Mutations in a nanobody designed against Cytoglobin-1

The target was Cytoglobin-1 from Pectinidae: MGNVPGHCLGRNRNRLSSYLTPAEKIILRTTLELIKDDLHDLGVIVFVRFFETEPKLKRLFPKIVRVNENNELELEMDGEMLRKHGHNVMHTLGGAIENMEESDFMNTVIIAIGSTHVRRKVKGKMLYHLWPSLDYGLRDVLQERYTREVAAAWKKLFYYTINQMRRGMKASKFGINKATDV

The starting nanobody, numbered sequentially along its chain, was: EVQLVESGGGVVQPGGSLRLSCAASGFTIEDYNMYWYRQAAGIERELIASILAVDITYYVDSVKGRFTISRDNSENTMYLQMNSLRAEDTGLYYCARNDFPAEDFSLFGALKFGYWGQGTLVTVSS

Predicted starting complex, target first:
């Protein structure tokens, strides 16, 4: 009954390739191939859904939100900035899948992405609020192929990615932007 | 036209130092993630260091603590300071740039590069 606690879990948390099982890697690679040409549009779907469910968070995205005639925050639905942000989010997840065997380098890039979010007053815990909208967007695009196992694998990837971004957010708060693994 | 020109390679003894330069033209080096690769005889090119547009750096374990990547934006030049050189550091050293600016960054294809220099040879001989 005695587990060897901490040995695998500690190392797995900082290396995506060790954190994912072989089955999860296959799931992520195969589903990425199914949606690869739609990542741009999927990003838009995810963020539209996100702001529908979290309307107060629109204030954090002034480049993709405007004030309408009724003094309300409104998405620029056809705006280049919404599409660009959706592109960057989905391509970060897709790139993590494609580069999962280069975990140290990949972590460095994701940490750097996280550090850019400090200036936008994004708190690390807020990043997890995107998951229900990503789950929605993946289900919308993959339909019957979006099984429980697929959802679990994508959630695991998303959680890992957010955790690495939060490392960059913490480093930026202390005025030292080092992408060294520790 | 995008160009990357490496220089500063040479022959050194083990424990010695070299500083490689990568002079860039046709783009602003500050706007891109930049990379150093090396290729030993009979081996595929390997990533050894990177400097991202936000000045976050990465090093593989075999060079960490010995090599320092940096850039001078006013000279549009990236550098690799190599200290405590070992025989296994012998190889052809390349600088490389991603296809996309860091602002448009996508981790997708992060190790795919359309722009490489010709390389500069480093020989560490005992």
């Amino acid at each position: 009954m005695g587990n060897v606690p901490g040995h695998c879990l500690g190392r797995n948390r900082n290396r995506l390739s060790s954190y994912l099982t072989p089955a999860e890697k296959i799931i992520l690679r195969t589903t990425l191939e199914l949606i690869k040409d739609d990542l741009h549009d999927l990003g838009v779907i995810v963020f539209v859904r996100f702001f529908e469910t979290e309307p107060k968070l629109k204030r954090l995205f002034p480049k993709i939100v405007r004030v309408n005639e009724n003094n309300e925050l409104e998405l620029e639905m056809d705006g280049e900035m919404l599409r660009k942000h959706g592109h960057n989010v989905m391509h970060t997840l897709g790139g993590a899948i494609e580069n999962m065997e280069e975990s140290d380098f990949m972590n460095t890039v994701i940490i750097a992405i996280g550090s850019t979010h400090v200036r936008r007053k994004v708190k690390g815990k807020m990043l997890y609020h995107l998951w229900p909208s990503l789950d929605y967007g993946l289900r919308d695009v993959l339909q019957e192929r979006y099984t429980r196992e697929v959802a679990a694998a994508w959630k695991k990837l998303f959680y890992y990615t957010i955790n690495q971004m939060r490392r960059g957010m913490k480093a930026s708060k202390f005025g030292i932007n080092k992408a060294t693994d520790v | 036209e995008v160009q990357l020109v490496e220089s500063g390679g040479g022959v050194v003894q083990p424990g010695g130092s070299l500083r490689l330069s990568c002079a860039a033209s046709g783009f602003t080096i500050e706007d891109y993630n930049m990379y150093w690769y090396r290729q030993a005889a009979g081996i595929e090119r390997e990533l050894i260091a990177s400097i991202l547009a936000v000045d976050i750096t990465y090093y593989v374990d075999s060079v960490k603590g010995r090599f320092t990547i940096s850039r001078d934006n006013s000279e549009n030049t990236m550098y690799l300071q190599m200290n405590s050189l070992r025989a296994e550091d012998t190889g052809l050293y390349y600088c490389a740039r991603n296809d996309f600016p860091a602002e448009d960054f996508s981790l997708f294809g992060a190790l795919k590069f359309g722009y490489w220099g010709q390389g500069t040879l480093v020989t560490v001989s005992s």

All structures and binding changes were predicted by a computational model, and none was measured.

Candidate 1 carried two CDR3 mutations, F to S at position 108 and G to Q at position 109, and was computed to be favorable relative to the start. The phenylalanine had lain against target K36, H91, G94, G95 and E98, whereas serine kept only a hydrogen bond to the H91 backbone. The glutamine grazed target N88, and binder F105 gained contact with target A112. A large ring at 108 thus appeared dispensable, although neither mutation could be credited alone. This became the running best.

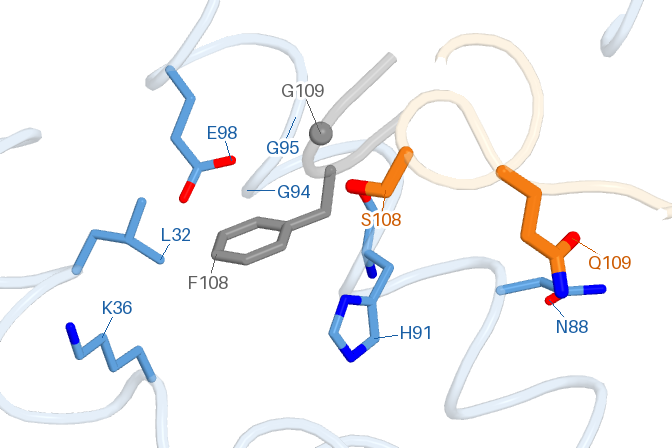
F to S at 108 and G to Q at 109, with old side chains gray, new ones orange and target residues, including N88, H91 and E98, blue. Each close-up shows one of several predicted models, with close polar atoms joined by dashes; the text follows the consensus of the predictions, so the two can differ.

Candidate 2, with S to N at position 106 and S to F at position 108, was computed to be unfavorable against the running best. Binder S106 had rested on target N88 and H91, and S108 had hydrogen-bonded to the target H91 backbone. The variant could not be placed reliably, so its contacts were unknown. Phenylalanine at 108 had been accommodated at the start, which argued against a simple lack of room there.

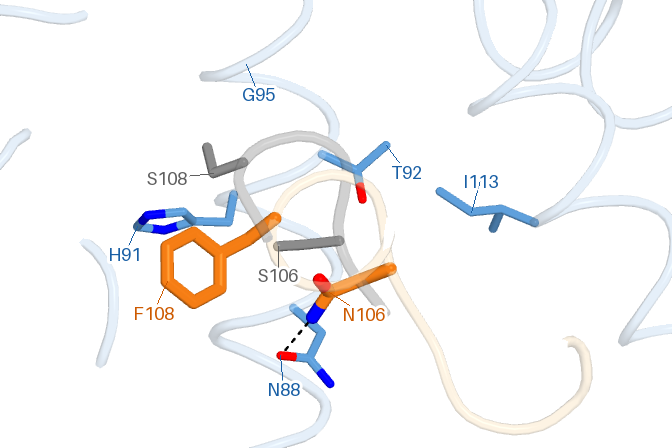
S to N at 106 and S to F at 108, with target N88, H91, T92 and G95.

Candidate 3 combined I to L at position 56, F to Y at position 105 and S to E at position 106, and the computed effect was strongly unfavorable. The isoleucine had touched target I111 and A112, the phenylalanine target A112 and I113, and the serine target N88 and H91. No dependable complex emerged. Burying a new hydroxyl or charge may have been costly, but the mutations were not separated.

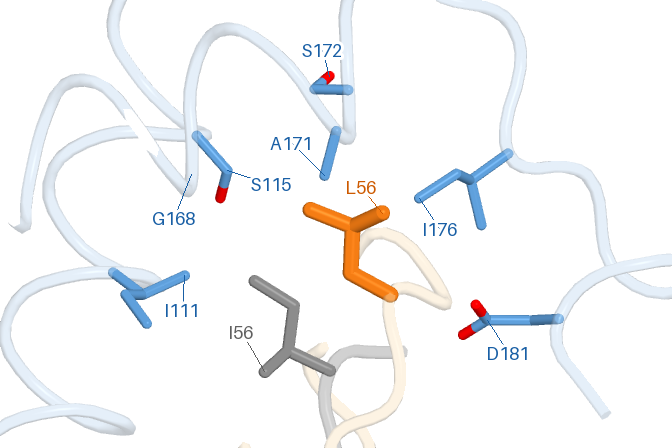
I to L at 56, with target I111, S115 and S172.

In candidate 4, V to P at position 54, S to F at position 108 and Q to V at position 109 were together computed to be highly unfavorable. Binder V54 had only skimmed target S115, R119 and S172, and Q109 target N88, while S108 supplied the hydrogen bond to target H91. The new binding mode was uncertain. Proline restricts the backbone and might have distorted CDR2, though the light original contacts did not explain so large an effect.

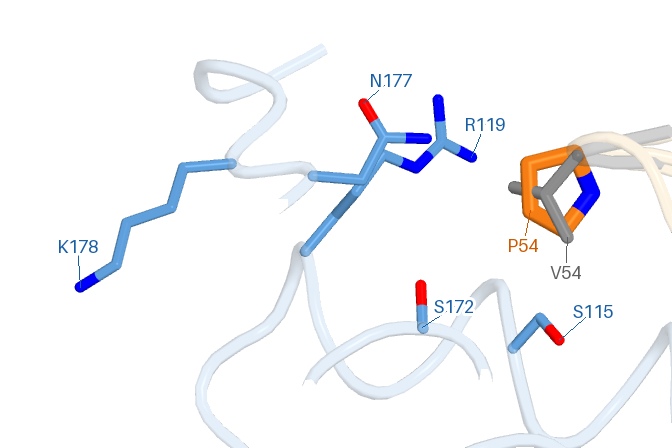
V to P at 54, with target S115, R119, S172 and N177.

Candidate 5 paired Y to R at position 35 with S to G at position 108 and was computed to be very unfavorable. Binder Y35 in CDR1 had leaned on target F105, and S108 had bonded to the target H91 backbone. With no trustworthy structure for the variant, a charge beside the target's aromatic ring and a more flexible CDR3 both remained possible causes.

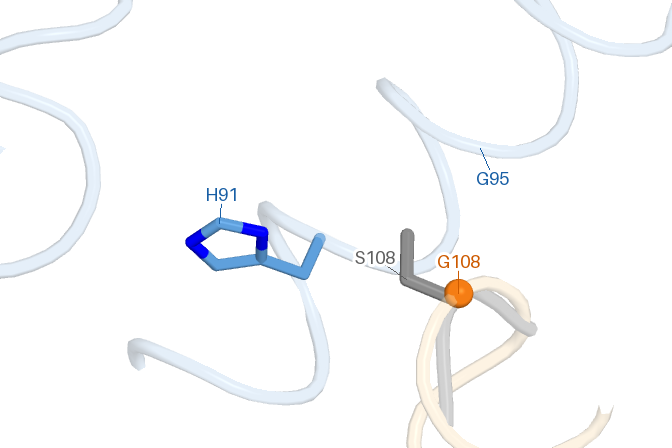
S to G at 108, with target H91 and G95.

Candidate 6 introduced I to V at position 56, Y to K at position 58, D to N at position 104 and F to Y at position 105. The set was computed to be strongly unfavorable, and its placement was unresolved. Binder I56 and F105 had together covered target I111, A112 and I113, and Y58 had met target D104, F105 and T108. Binder D104 had touched target K84, hydrogen-bonded to N88 and formed a salt bridge with R120, which neutral asparagine could not retain. Any of these changes might have contributed.

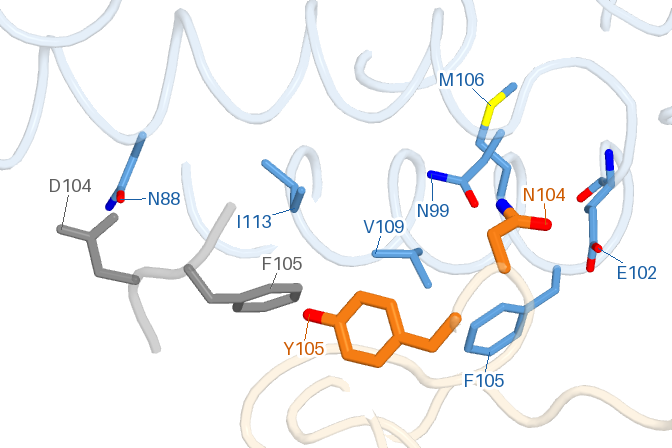
F to Y at 105 and D to N at 104, laid onto the earlier design's pose, with target N88, V109 and I113.

For candidate 7, Y to W at position 35 and I to Q at position 56 gave a markedly unfavorable computed result. The tyrosine had contacted target F105, and the isoleucine target I111 and A112. No reliable arrangement was found for their replacements. Tryptophan may have crowded its neighbors, or polar glutamine may have suited the nonpolar patch poorly.

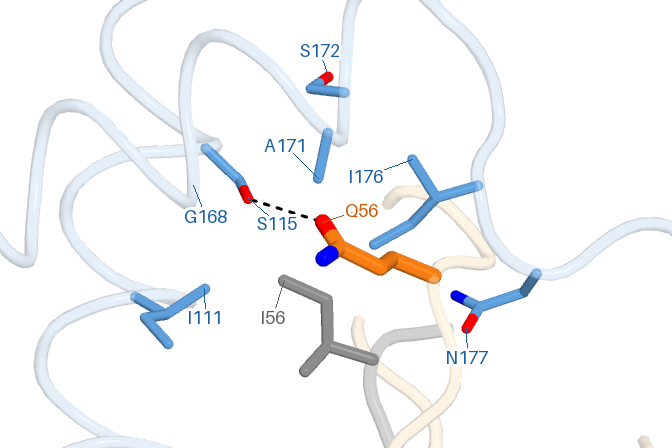
I to Q at 56, with target I111, S115 and S172.

Candidate 8 carried T to H at position 57, Y to L at position 58, L to W at position 107 and S to Q at position 108, and was computed to be favorable. The nanobody shifted on the target. Residue 57 exchanged a faint contact with target T108 for faint ones with K178, A179 and T180, and residue 58 left target D104 and F105 to lie against T108 and I111. Tryptophan occupied much of the leucine's site, adding target H91, N99 and I113 but losing A96, I110 and the hydrogen bond to T92. Binder Q108 touched target H91 without the serine's hydrogen bond.

Elsewhere, binder V54, I56 and V60 gained contacts with target S115, G168 and D104, respectively, while binder L47, F105 and S106 lost theirs with target F105, I113 and N88. No single mutation could be credited for so broad a rearrangement, and all four passed into the running best.

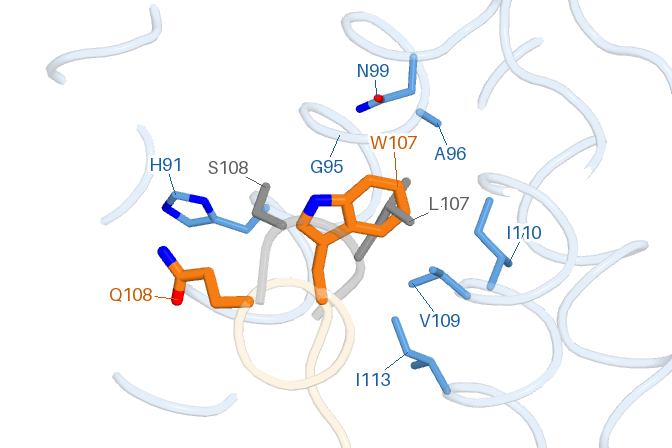
L to W at 107 and S to Q at 108, with target H91, G95, N99 and V109.

Candidate 9 reversed three of them, with L to Y at position 58, W to L at position 107 and Q to S at position 108, and this too was computed to be favorable. The pose moved again. Tyrosine regained target D104 and F105, leucine settled among target T92, G95, A96, M106, V109 and I110, and the hydrogen bonds to target T92 and H91 returned. Binder Y35 and L47 again met target F105.

This new running best differed from candidate 1 only by histidine at 57, so the net predicted gain belonged to that mutation. The marginal contacts seen at that position did not explain it.

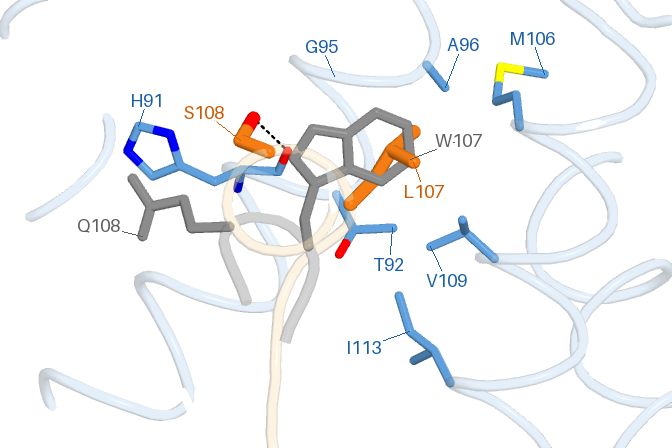
W to L at 107 and Q to S at 108, with target H91, T92, M106 and V109.

Candidate 10, Y to I at position 35, was computed to be about neutral. Isoleucine lost the tyrosine's contact with target F105 and made no stable one of its own, while binder I56 gained target S115. The aromatic contact therefore seemed nonessential, and its loss alone was unlikely to account for candidates 5 and 7. The running best kept tyrosine.

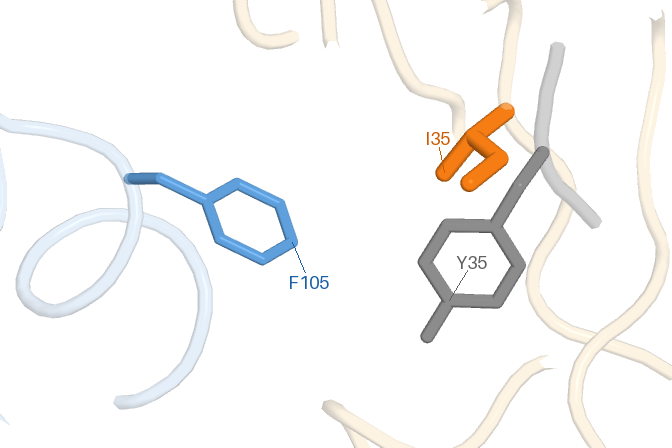
Y to I at 35, with target F105.

With F to P at position 105 and S to N at position 106, candidate 11 was computed to be highly unfavorable. The original pair had spanned target A112, I113, N88 and H91, and the variant had no well-defined position. Proline may have bent CDR3 out of shape. Asparagine at 106 had also appeared in candidate 2, but neither candidate isolated it.

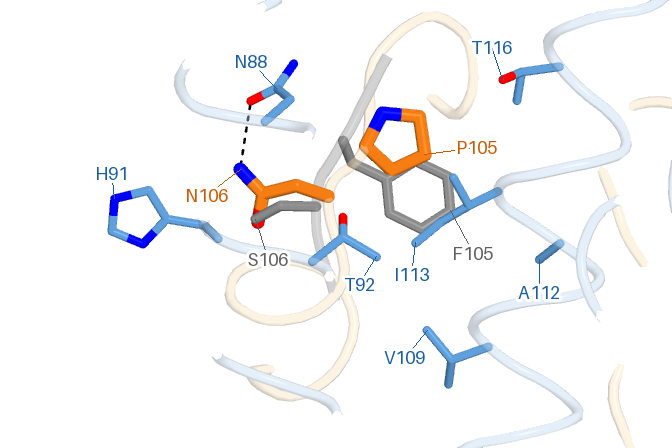
F to P at 105 and S to N at 106, with target N88, H91, A112 and I113.

The single mutation in candidate 12, Y to K at position 58, was computed to be strongly unfavorable. Tyrosine had lain across target D104, F105 and T108, and lysine yielded no credible complex despite the nearby acidic residue. Since leucine had been accommodated in candidate 8, the site probably needed nonpolar bulk more than a complementary charge. This mutation might also have sufficed to explain candidate 6.

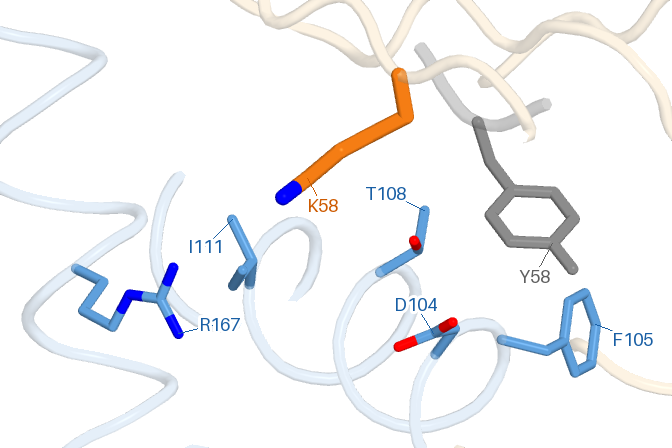
Y to K at 58, with target D104, F105, T108 and R167.

Candidate 13 changed A to R at position 53, with a very unfavorable computed outcome. The alanine had sat against target A112, and the arginine variant could not be positioned with confidence. Two alanines in contact imply a close approach, which likely left little room for a long, charged side chain.

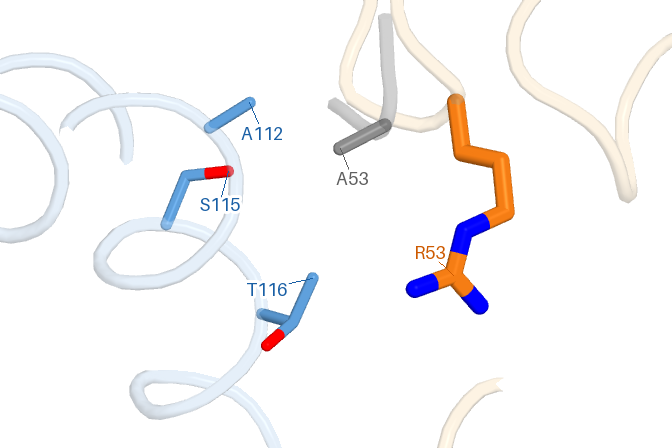
A to R at 53, laid onto the earlier design's pose, with target A112, S115 and T116.

Candidate 14 joined S to W at position 50 with E to Y at position 103 and was computed to be markedly unfavorable. The serine had brushed target F105, and the glutamate had made a backbone hydrogen bond with target R120. The new contacts could not be established. Crowding at 50 was plausible, as was the loss of a negative charge near target R119 and R120.

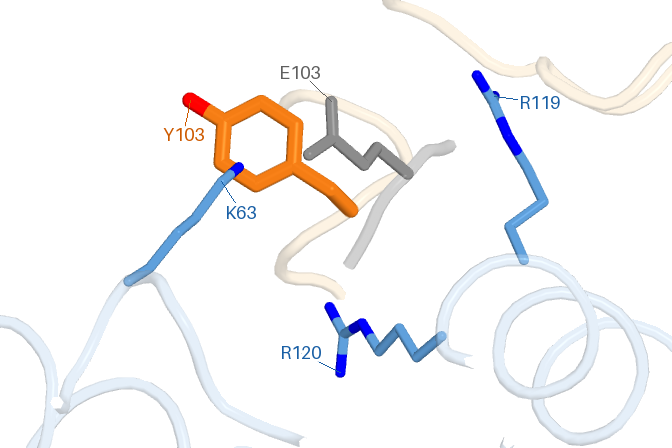
E to Y at 103, with target K63, R119 and R120.

In candidate 15, L to V at position 52 and S to V at position 106 were computed to be strongly unfavorable. The leucine had reached target T108, V109 and A112 along one helix face, and the serine had adjoined target N88 and H91. The variant's geometry was uncertain. Valine may have been too short at 52 or too nonpolar at 106.

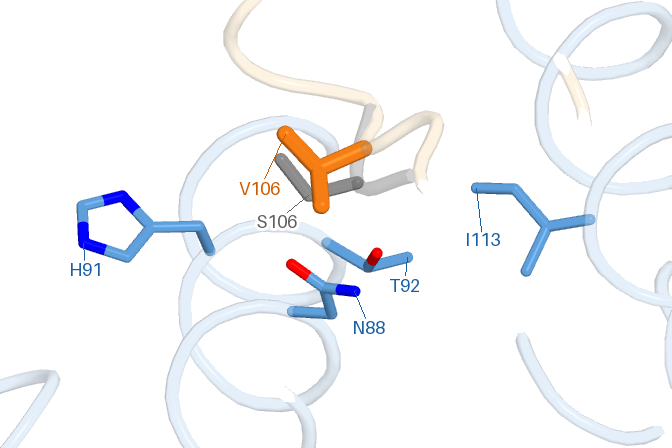
S to V at 106, with target N88, H91 and T92.

Candidate 16 carried only F to W at position 105, which was computed to be highly unfavorable. Tryptophan touched target V109 in place of A112 and I113. Binder A53 also lost target A112, and binder D104 lost its hydrogen bond to target N88. The larger ring apparently fitted poorly and disturbed neighboring contacts.

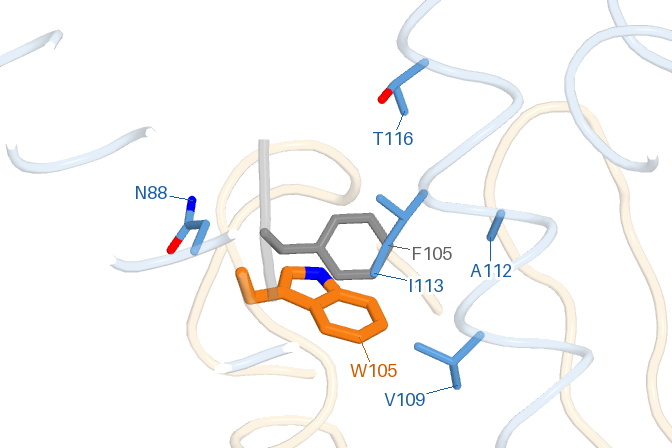
F to W at 105, with target N88, V109, A112 and I113.

Candidate 17 combined F to L at position 105, S to T at position 106 and Q to N at position 109, and computed binding was essentially unchanged. Leucine kept target I113 and traded A112 for V109, threonine retained target N88 and H91, and asparagine gave up slight contacts with target H87 and N88. Binder S108 and A110 gained packing against target H91 and F105, respectively, perhaps offsetting lost hydrogen bonds to target N88 and T92. These mutations were not carried forward.

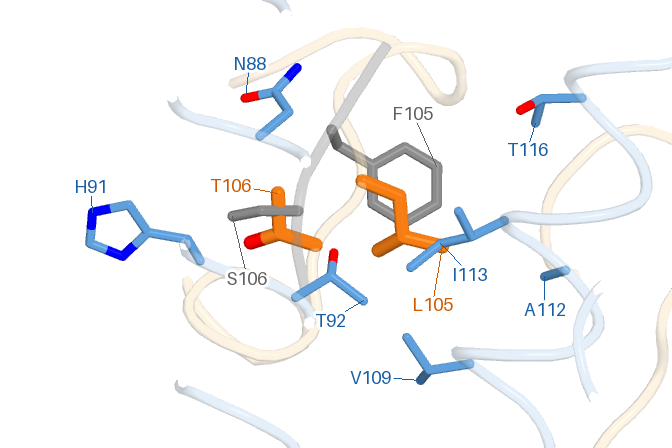
F to L at 105 and S to T at 106, with target N88, H91, V109 and I113.

In candidate 18, F to I at position 105 was computed to be favorable. Isoleucine only grazed target N88 and I113, where phenylalanine had pressed against A112 and I113, and binder A53 and A110 lost contact with target A112 and V109. However, binder S108 gained packing and a backbone-to-backbone hydrogen bond with target H91. The smaller, beta-branched side chain may have helped by letting CDR3 seat differently. This became the running best.

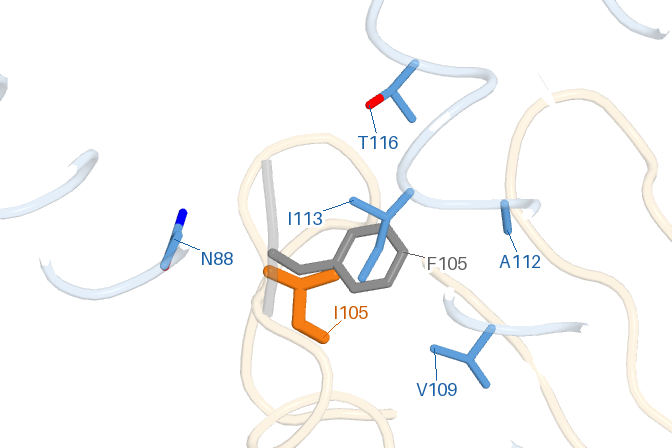
F to I at 105, with target N88, V109, A112 and I113.

Candidate 18 was the best overall and was computed to be far more favorable than the start. It retained T to H at position 57, F to I at position 105, F to S at position 108 and G to Q at position 109.

Its sequence was: EVQLVESGGGVVQPGGSLRLSCAASGFTIEDYNMYWYRQAAGIERELIASILAVDIHYYVDSVKGRFTISRDNSENTMYLQMNSLRAEDTGLYYCARNDFPAEDISLSQALKFGYWGQGTLVTVSS

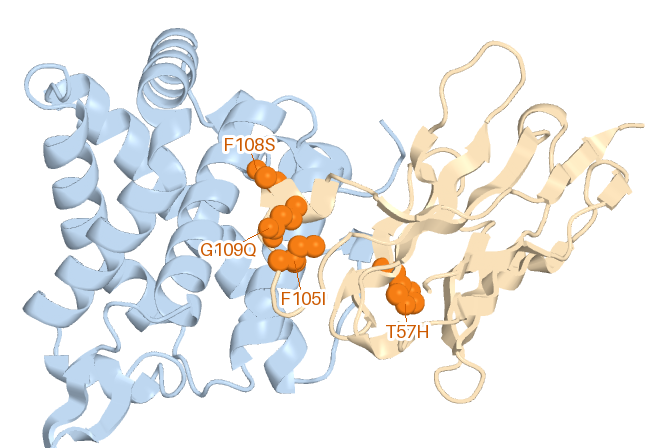
The whole final complex, with the target pale blue, the binder pale orange and side chains that differ from the start as orange spheres.

Overall, the predictions favored a binder that covered the target's helices with nonpolar side chains from CDR2 and CDR3. Binder L52, I56 and Y58 lined the helix from target D104 to A112, and binder Y35, L47 and L111 joined Y58 around target F105, although Y35 was replaceable by isoleucine. Binder L107 filled the site bounded by target T92, G95, A96, M106, V109 and I110. Small hydroxyl-bearing residues at 106 and 108 suited the surface around target H91, and the acidic binder residues D61 and E103 formed salt bridges with target R11 and R119, though neither was varied alone. Histidine was preferred to threonine at 57, and isoleucine to phenylalanine at 105.

The predictions most clearly disfavored arginine at binder position 53, lysine at 58 and tryptophan at 105. Proline at 54 or 105, tyrosine at 105, and asparagine, glutamate or valine at 106 were also suspect, but appeared only in combinations. The favored pattern was a small residue at 53, uncharged bulk at 58, medium-sized aliphatic side chains at 105 and 107, and a CDR3 able to hydrogen-bond to target H91 and T92.